# Editing a nanobody against the phosphocarrier protein HPr

The target is the bacterial phosphocarrier protein HPr: MVTREVTIVNRLGLHARAAAKFVRLASQHAATVRVARGARELDGKSILGLLLLGAASGSTIVIRAEGVDAEHAVESLAALVAEGFGES

The starting nanobody, numbered sequentially along its chain: QVQLVESGGGLVQAGGSLRLSCAASGFINALIIRAWYRQAPGKQRELVAAIDDDNFIVYADFVKGRFTISRGNAKNTVYLQMNSLSVEDTAVYYCATIFLEGLEVIGEYWGQGTQVTVSS

The two are predicted to dock like this:
Amino acid sequence: MVTREVTIVNRLGLHARAAAKFVRLASQHAATVRVARGARELDGKSILGLLLLGAASGSTIVIRAEGVDAEHAVESLAALVAEGFGES
Amino acid sequence: QVQLVESGGGLVQAGGSLRLSCAASGFINALIIRAWYRQAPGKQRELVAAIDDDNFIVYADFVKGRFTISRGNAKNTVYLQMNSLSVEDTAVYYCATIFLEGLEVIGEYWGQGTQVTVSS
């Protein structure tokens, strides 16, 4: 289990386009990926799950991965989040 | 372009039921996520439920089994059956449709909303 806490930095937060980018990157990894905000934890490879999470700008989410490439998955996903999903 | 029209809102007593409908005009050959959101006065818009083309469904925790999202078969319609309504469910309910090509969003469309008011 690899875990990383990251902050949402783009203005629109984890909206549909950001969620889709996250899912695309997560799905390139064999590891299972979970994303949490507060007490809620959802499948990081599900666009519906990420929409439900609904993390706004300034909120903190936790990325959890388990599997052979879990460290790479977490590092790549955390970087995507830290870059604001390529958005302002 | 795609337009979304919500219907079925109104005034209902606590414990009652409403069925919301959202009809889409237009067509895009894409994968589709259909969703219901709501916004109460002074609060942020929040997801209520969403369904994709493979019938995977998510519900917000506050739904607590009271609402059911569904979609029409060959038609561009999504429904929200709302049972056991309480005053906390009072909000404007919005239909949204998100179109995907692969994992890329190629369109996102919103209705104008329908008011649901629950009285005690």

All structures and outcomes here are computed predictions, and none has been tested by experiment.

## Trial 1: Val58 to Leu, Gly107 to Gln

In the starting nanobody, the first working design, Val58 in CDR2 rests against target Leu48 and Leu52, while Gly107 in CDR3 grazes target Arg17. What happens to binding if they become Leu and Gln?

Prediction: Binding decreases, and the edits are dropped. The variant has no reliable placement on HPr. Leucine may crowd the target's leucines, but either edit could be responsible.

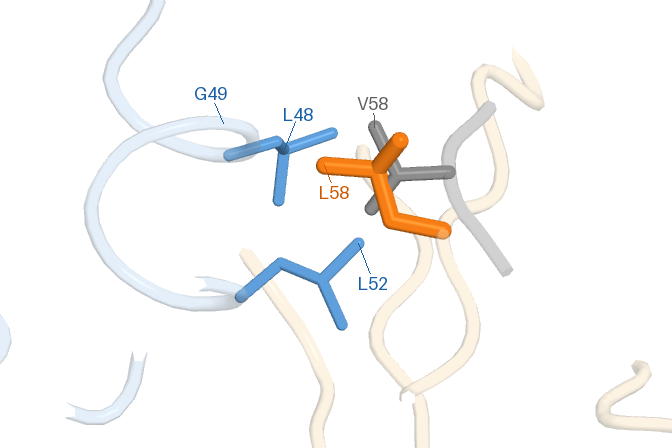
Val58 to Leu, with the old side chain gray, the new one orange, and target Leu48, Gly49 and Leu52 blue. Here and below, any dashes link polar atoms that lie close in one sampled model; the text follows the consensus of the predictions, so the two can differ.

## Trial 2: Ile51 to Val

Ile51 in CDR2 only brushes target Leu48. What consequence does shortening it to Val have for binding?

Prediction: Essentially none, and the working design keeps Ile51. Valine makes no consistent contact with HPr, which suggests that the original light touch contributes little.

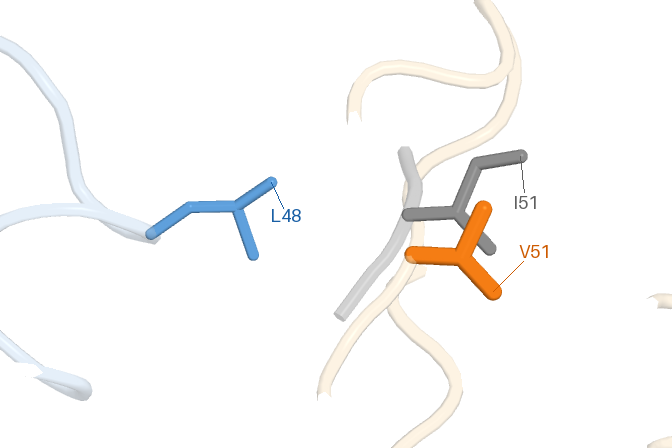
Ile51 to Val, shown with target Leu48.

## Trial 3: Ala50 to Arg, Leu103 to Val

Ala50 in CDR2 lightly touches target Leu48, and Leu103 in CDR3 lies against target Val23 and Arg24. Does changing them to Arg and Val do anything to binding?

Prediction: Yes, it weakens it greatly, and neither edit is kept. No dependable bound arrangement emerges. Arginine may be too large and polar beside the target leucine, and valine may fall short of the target helix.

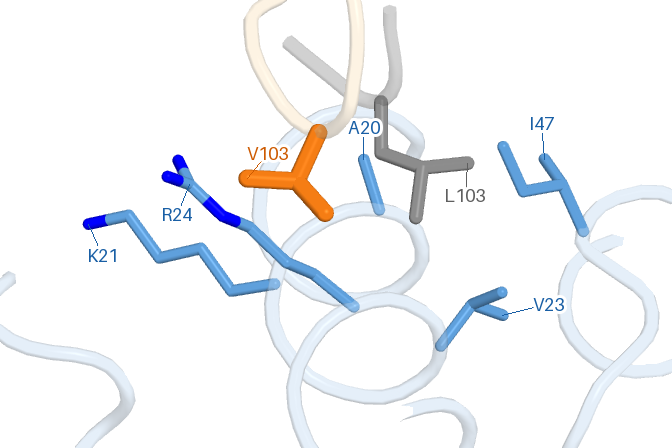
Leu103 to Val, overlaid on the earlier pose, with target Ala20, Val23 and Arg24.

## Trial 4: Ile33 to Thr, Phe56 to Tyr

Ile33 in CDR1 sits against target Ile47 and Leu48, and Phe56 in CDR2 skims that same leucine. Do Thr and Tyr in their places favor binding or disfavor it?

Prediction: They disfavor it and are set aside. Both new residues lean on target Leu48, but position 33 loses target Ile47. The smaller, more polar threonine probably covers this hydrophobic patch less well, though its effect is not isolated.

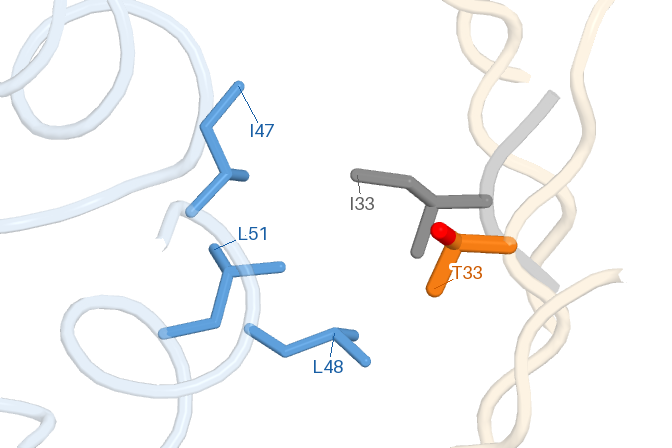
Ile33 to Thr, with target Ile47, Leu48 and Leu51.

## Trial 5: Val105 to Trp, Glu108 to Val

In CDR3, Val105 nestles against target Ala16 and Arg17, with a backbone hydrogen bond to the arginine, and Glu108 just reaches that alanine. In which direction, if any, does binding change with Trp and Val here?

Prediction: Sharply downward, so the working design stands. The variant cannot be placed with confidence. Tryptophan may be too bulky so close to the target helix, and losing the glutamate could also matter.

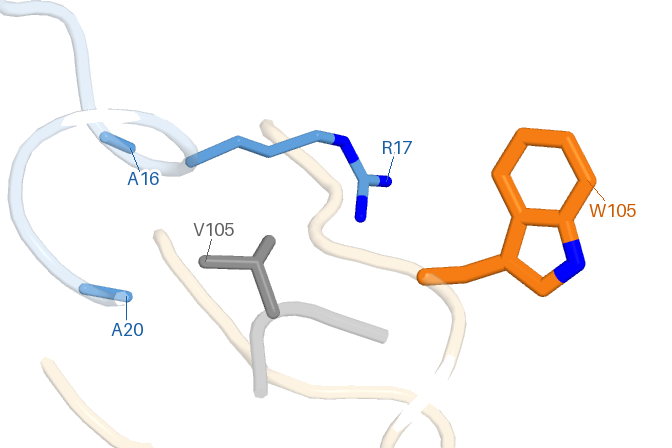
Val105 to Trp, overlaid on the earlier pose, with target Ala16, Arg17 and Ala20.

## Trial 6: Ile98 to Phe

Ile98 in CDR3 presses against target Ala16. Which way does replacing it with Phe shift affinity?

Prediction: Neither way; affinity is likely about unchanged, and Ile98 stays. Phenylalanine keeps the alanine contact, while binder Leu100 loses its hold on target Ile47. In this setting, the larger hydrophobic group seems tolerated without adding anything.

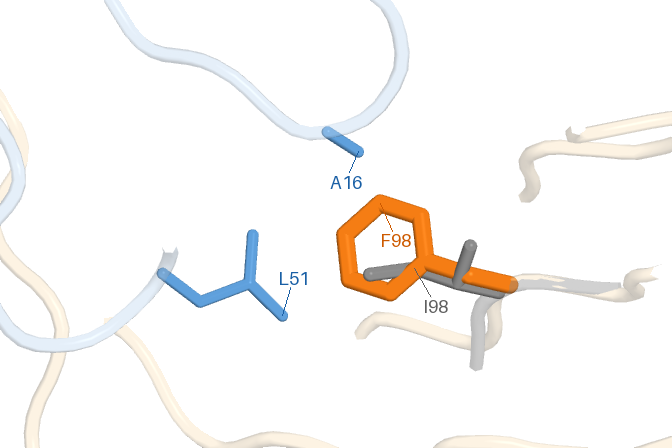
Ile98 to Phe, with target Ala16 and Leu51.

## Trial 7: Ile33 to Phe, Gly107 to Leu

Binder Ile33 covers target Ile47 and Leu48, while binder Gly107 has slight contact with target Arg17. Suppose they become Phe and Leu: what happens to binding?

Prediction: Binding decreases steeply, and the pair is discarded. The bound position becomes uncertain. Both edits add bulk, so crowding at either site is plausible.

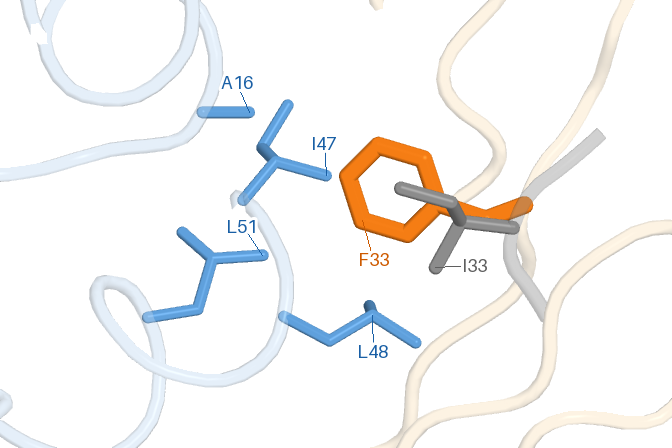
Ile33 to Phe, with target Ala16, Ile47, Leu48 and Leu51.

## Trial 8: Asp52 to Ser, Ile98 to Ala

Asp52 in CDR2 lies against target Leu48, and binder Ile98 meets target Ala16. What is the consequence of trimming them to Ser and Ala?

Prediction: Binding becomes weaker, so both original residues stay. There is no trustworthy pose to inspect. The shorter side chains may leave gaps at the interface, though their shares of the loss are unknown.

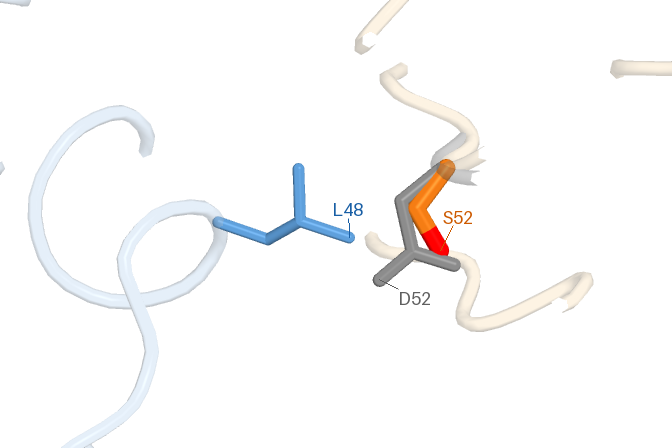
Asp52 to Ser, overlaid on the earlier pose, with target Leu48.

## Trial 9: Val58 to Met, Ile106 to Tyr

Binder Val58 contacts target Leu48 and Leu52, and Ile106 in CDR3 brushes target Arg17. Do Met and Tyr at these positions affect binding at all?

Prediction: Yes, they weaken it and are not kept. The variant finds no convincing position on HPr. Together with trial 1, this hints that position 58 suits a compact side chain, but both trials include a second edit.

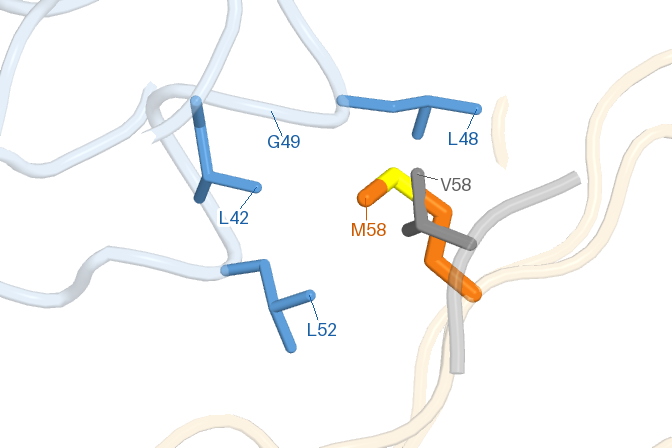
Val58 to Met, with target Leu42, Leu48, Gly49 and Leu52.

## Trial 10: Ile33 to Phe, Glu108 to Met

Binder Ile33 rests on target Ile47 and Leu48, and binder Glu108 grazes target Ala16. Is binding favored or disfavored when they become Phe and Met?

Prediction: Strongly disfavored, and the working design is unchanged. Again the complex is uncertain. Two large losses now share Phe33, which makes a poorly fitting ring the likely cause, although it is not tested alone.

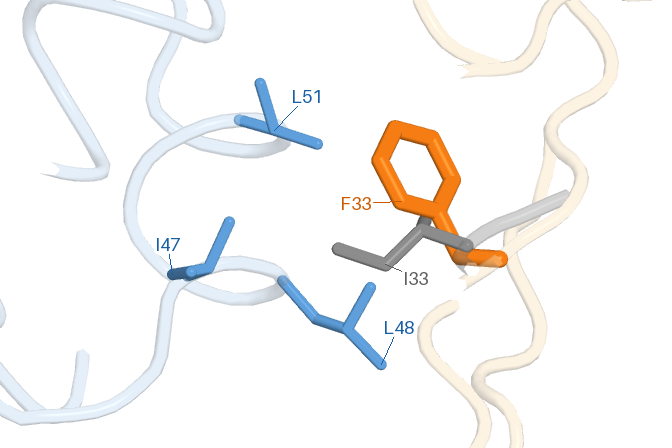
Ile33 to Phe, overlaid on the earlier pose, with target Ile47, Leu48 and Leu51.

## Trial 11: Tyr59 to Gly

Tyr59 in CDR2 makes glancing contact with target Leu52. For the Gly variant, what is the direction of any change in binding?

Prediction: There is no clear change, and Tyr59 is retained. Glycine touches the same leucine just as lightly, so the aromatic ring appears to add little to the interface.

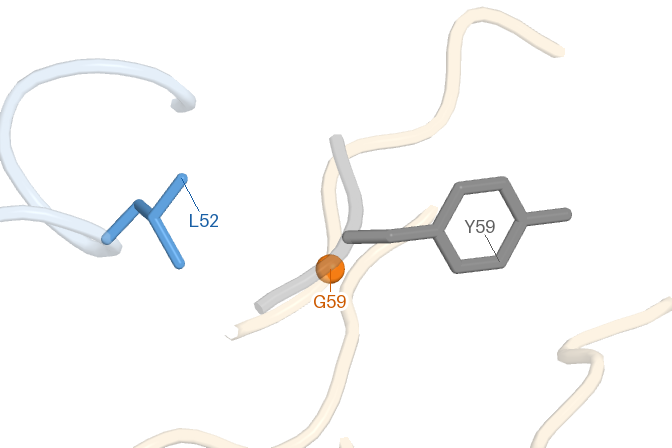
Tyr59 to Gly, with target Leu52.

## Trial 12: Ile98 to Asn

Binder Ile98 sits against target Ala16. In which direction does Asn here shift affinity?

Prediction: Downward; affinity likely drops a long way, and the edit is rejected. No reliable pose remains. This single edit shows that the position matters, probably because an amide needs hydrogen-bond partners that the alanine's methyl group cannot supply.

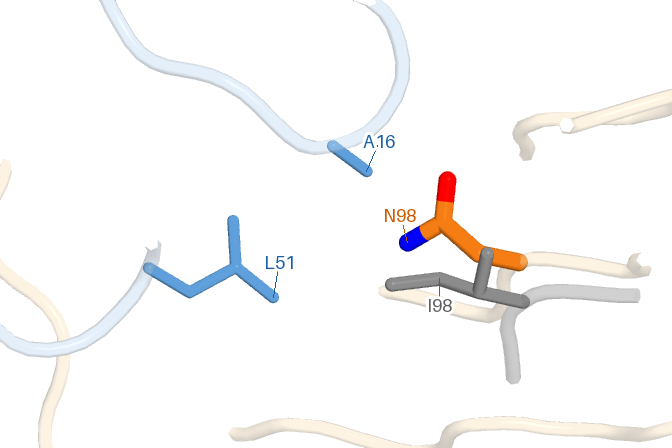
Ile98 to Asn, with target Ala16 and Leu51.

## Trial 13: Ala50 to Gly, Gly102 to Asn

Binder Ala50 skims target Leu48, while Gly102 in CDR3 has no lasting contact with HPr. What happens to binding with Gly and Asn in their places?

Prediction: Binding increases, and both edits enter the working design. Gly50 still skims the leucine, Asn102 brushes target Arg24, and binder Glu104 gains a salt bridge to that arginine. Binder Val58 loses its close contact with target Leu52. A subtly repositioned CDR3 may explain the gain, but neither edit can be credited alone.

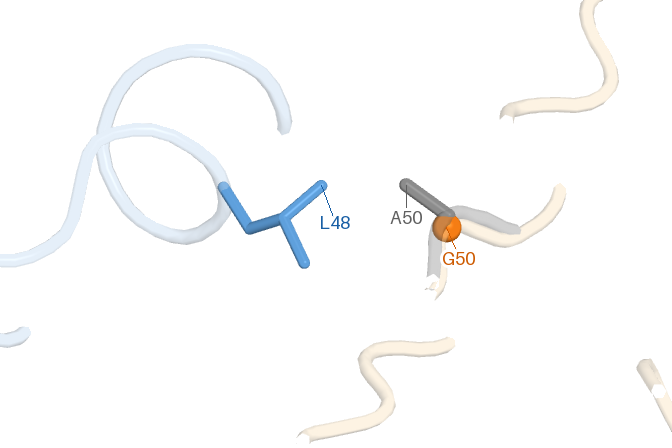
Ala50 to Gly, with target Leu48.

## Trial 14: Ile98 to Phe

In the updated working design, binder Ile98 still meets target Ala16. What consequence does Phe have for binding now?

Prediction: Binding becomes weaker, so Ile98 stays. The ring reaches target Leu51 as well as Ala16, and that added contact does not explain the decline. Since the same edit is neutral in trial 6, tolerance for bulk here seems to depend on the rest of the binder.

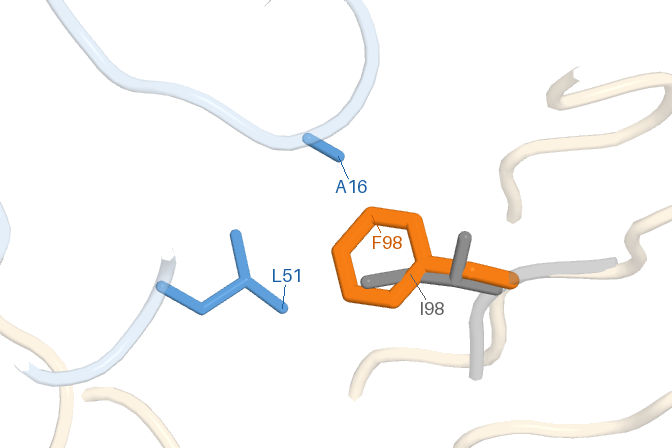
Ile98 to Phe, with target Ala16 and Leu51.

## Trial 15: Asp52 to Met, Asn102 to Trp

Binder Asp52 leans on target Leu48, and binder Asn102 just touches target Arg24. Does enlarging them to Met and Trp do anything to binding?

Prediction: Yes, it weakens it, and both edits are dropped. Met52 contacts target Ile47 and Leu48, while Trp102 only grazes the arginine. The contacts offer no clear reason for the loss; perhaps the smaller polar residues help shape their loops.

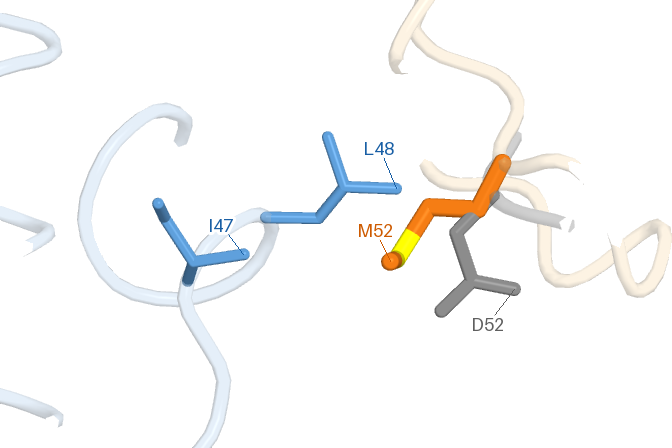
Asp52 to Met, with target Ile47 and Leu48.

## Trial 16: Phe56 to Arg

In the working design, binder Phe56 now lies against target Leu48. Does replacing it with Arg favor binding or disfavor it?

Prediction: It favors it, and Arg56 is carried forward. Arginine only brushes the leucine, so the contacts do not account for the gain. A flexible, charged side chain may suit a partly exposed position at the edge of the hydrophobic patch.

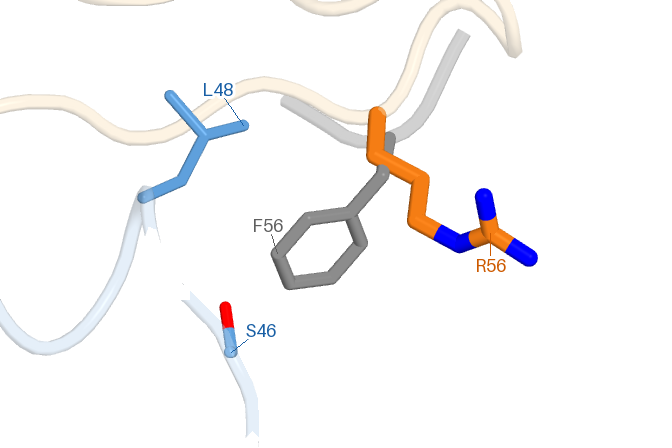
Phe56 to Arg, with target Ser46 and Leu48.

## Trial 17: Arg56 to Pro, Tyr59 to Phe

Binder Arg56 and Tyr59 lightly touch target Leu48 and Leu52, respectively. Which way, if any, does binding move when they become Pro and Phe?

Prediction: Far downward, and neither edit is adopted. Both light contacts persist, leaving the drop unexplained by contacts. As position 59 tolerates even glycine in trial 11, proline is the likelier cause, perhaps by constraining the CDR2 backbone.

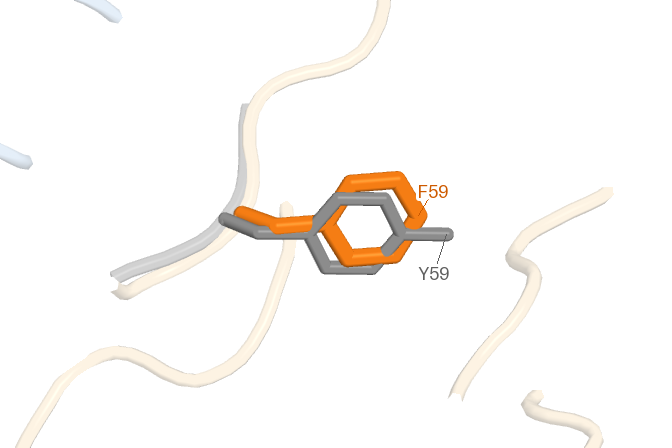
Tyr59 to Phe, with no target residue near enough to be drawn.

## Trial 18: Ile51 to Phe, Val105 to Thr

Binder Ile51 grazes target Leu48, and binder Val105 fits against target Ala16 and Arg17. How do Phe and Thr here shift affinity?

Prediction: Downward; affinity likely falls sharply, and the working design stands. The variant has no dependable placement. Threonine resembles valine in shape but puts a hydroxyl at a probably nonpolar contact, while phenylalanine could disturb CDR2. Either might be responsible.

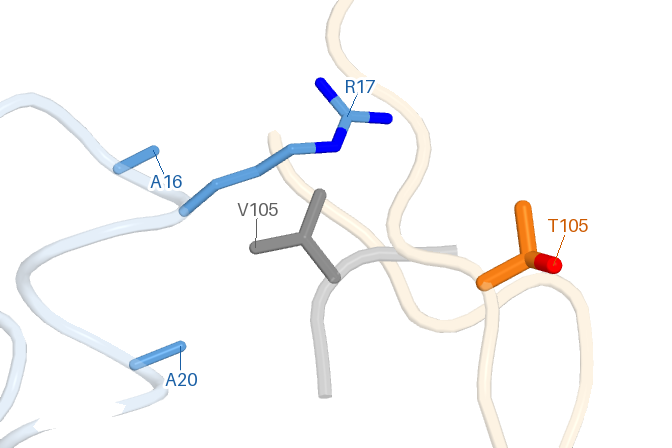
Val105 to Thr, overlaid on the earlier pose, with target Ala16, Arg17 and Ala20.

## Trial 19: Gly50 to Ala, Glu101 to Arg

Binder Gly50 has slight contact with target Leu48, and Glu101 in CDR3 has no steady partner on HPr. What happens to binding if they become Ala and Arg?

Prediction: Binding increases, and both edits are kept. Ala50 still only brushes the leucine, and Arg101 makes no consistent target contact. Elsewhere, binder Ile33 gains target Leu51, while binder Leu100 loses its close contact with target Ile47. The restored methyl group or the charge reversal may adjust how the nanobody sits, but their effects cannot be separated.

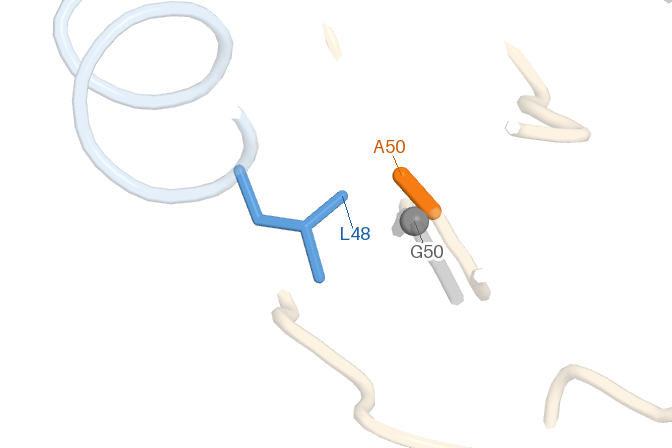
Gly50 to Ala, with target Leu48.

## The final design

The best design overall comes from trial 19 and is predicted to bind far better than the start. It carries Phe56 to Arg, Glu101 to Arg and Gly102 to Asn, with position 50 back at alanine, and its interface is modelled with confidence.

Its sequence: QVQLVESGGGLVQAGGSLRLSCAASGFINALIIRAWYRQAPGKQRELVAAIDDDNRIVYADFVKGRFTISRGNAKNTVYLQMNSLSVEDTAVYYCATIFLRNLEVIGEYWGQGTQVTVSS

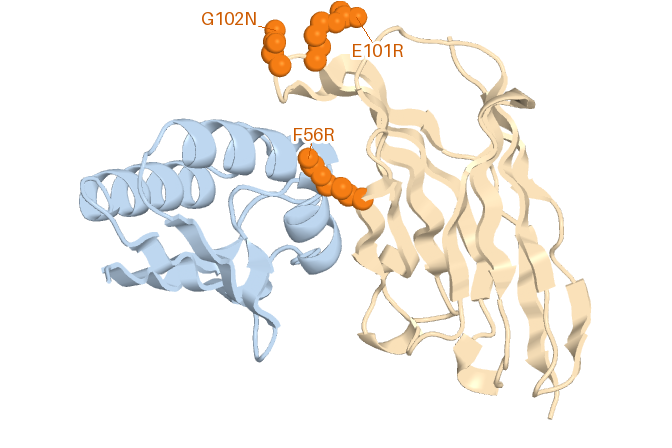
The whole final complex, with HPr pale blue, the nanobody pale orange, and side chains that differ from the start as orange spheres.

## What HPr wants from a binder

The predictions favor mostly aliphatic side chains over the helical patch formed by target Ile47, Leu48, Leu51 and Leu52. Binder Ile33 covers the first three, and the binder's framework Leu47 covers the last two. Binder Val58 meets target Leu48 and Leu52, and binder Asp52 also rests on target Leu48. The binder's framework Asp61 adds a salt bridge to target Arg40.

On the other helical stretch, they favor medium-sized hydrophobic residues in CDR3: Ile98 against target Ala16, Leu103 against target Val23 and Arg24, and Val105 against target Ala16 and Arg17, with a backbone hydrogen bond to Arg17. The predicted gains leave all these residues in place and come with polar or positively charged side chains at peripheral binder positions 56, 101 and 102. Of those, only Arg56 is tested alone.

The predictions argue most directly against polar Asn at binder position 98, where Phe also brings no benefit. Paired edits suggest, less firmly, avoiding aromatic rings or threonine at 33 and 105, longer chains at 58, arginine at 50, a shorter chain at 103, replacement of Asp52, and proline at 56. Added hydrophobic contact does not by itself improve predicted binding.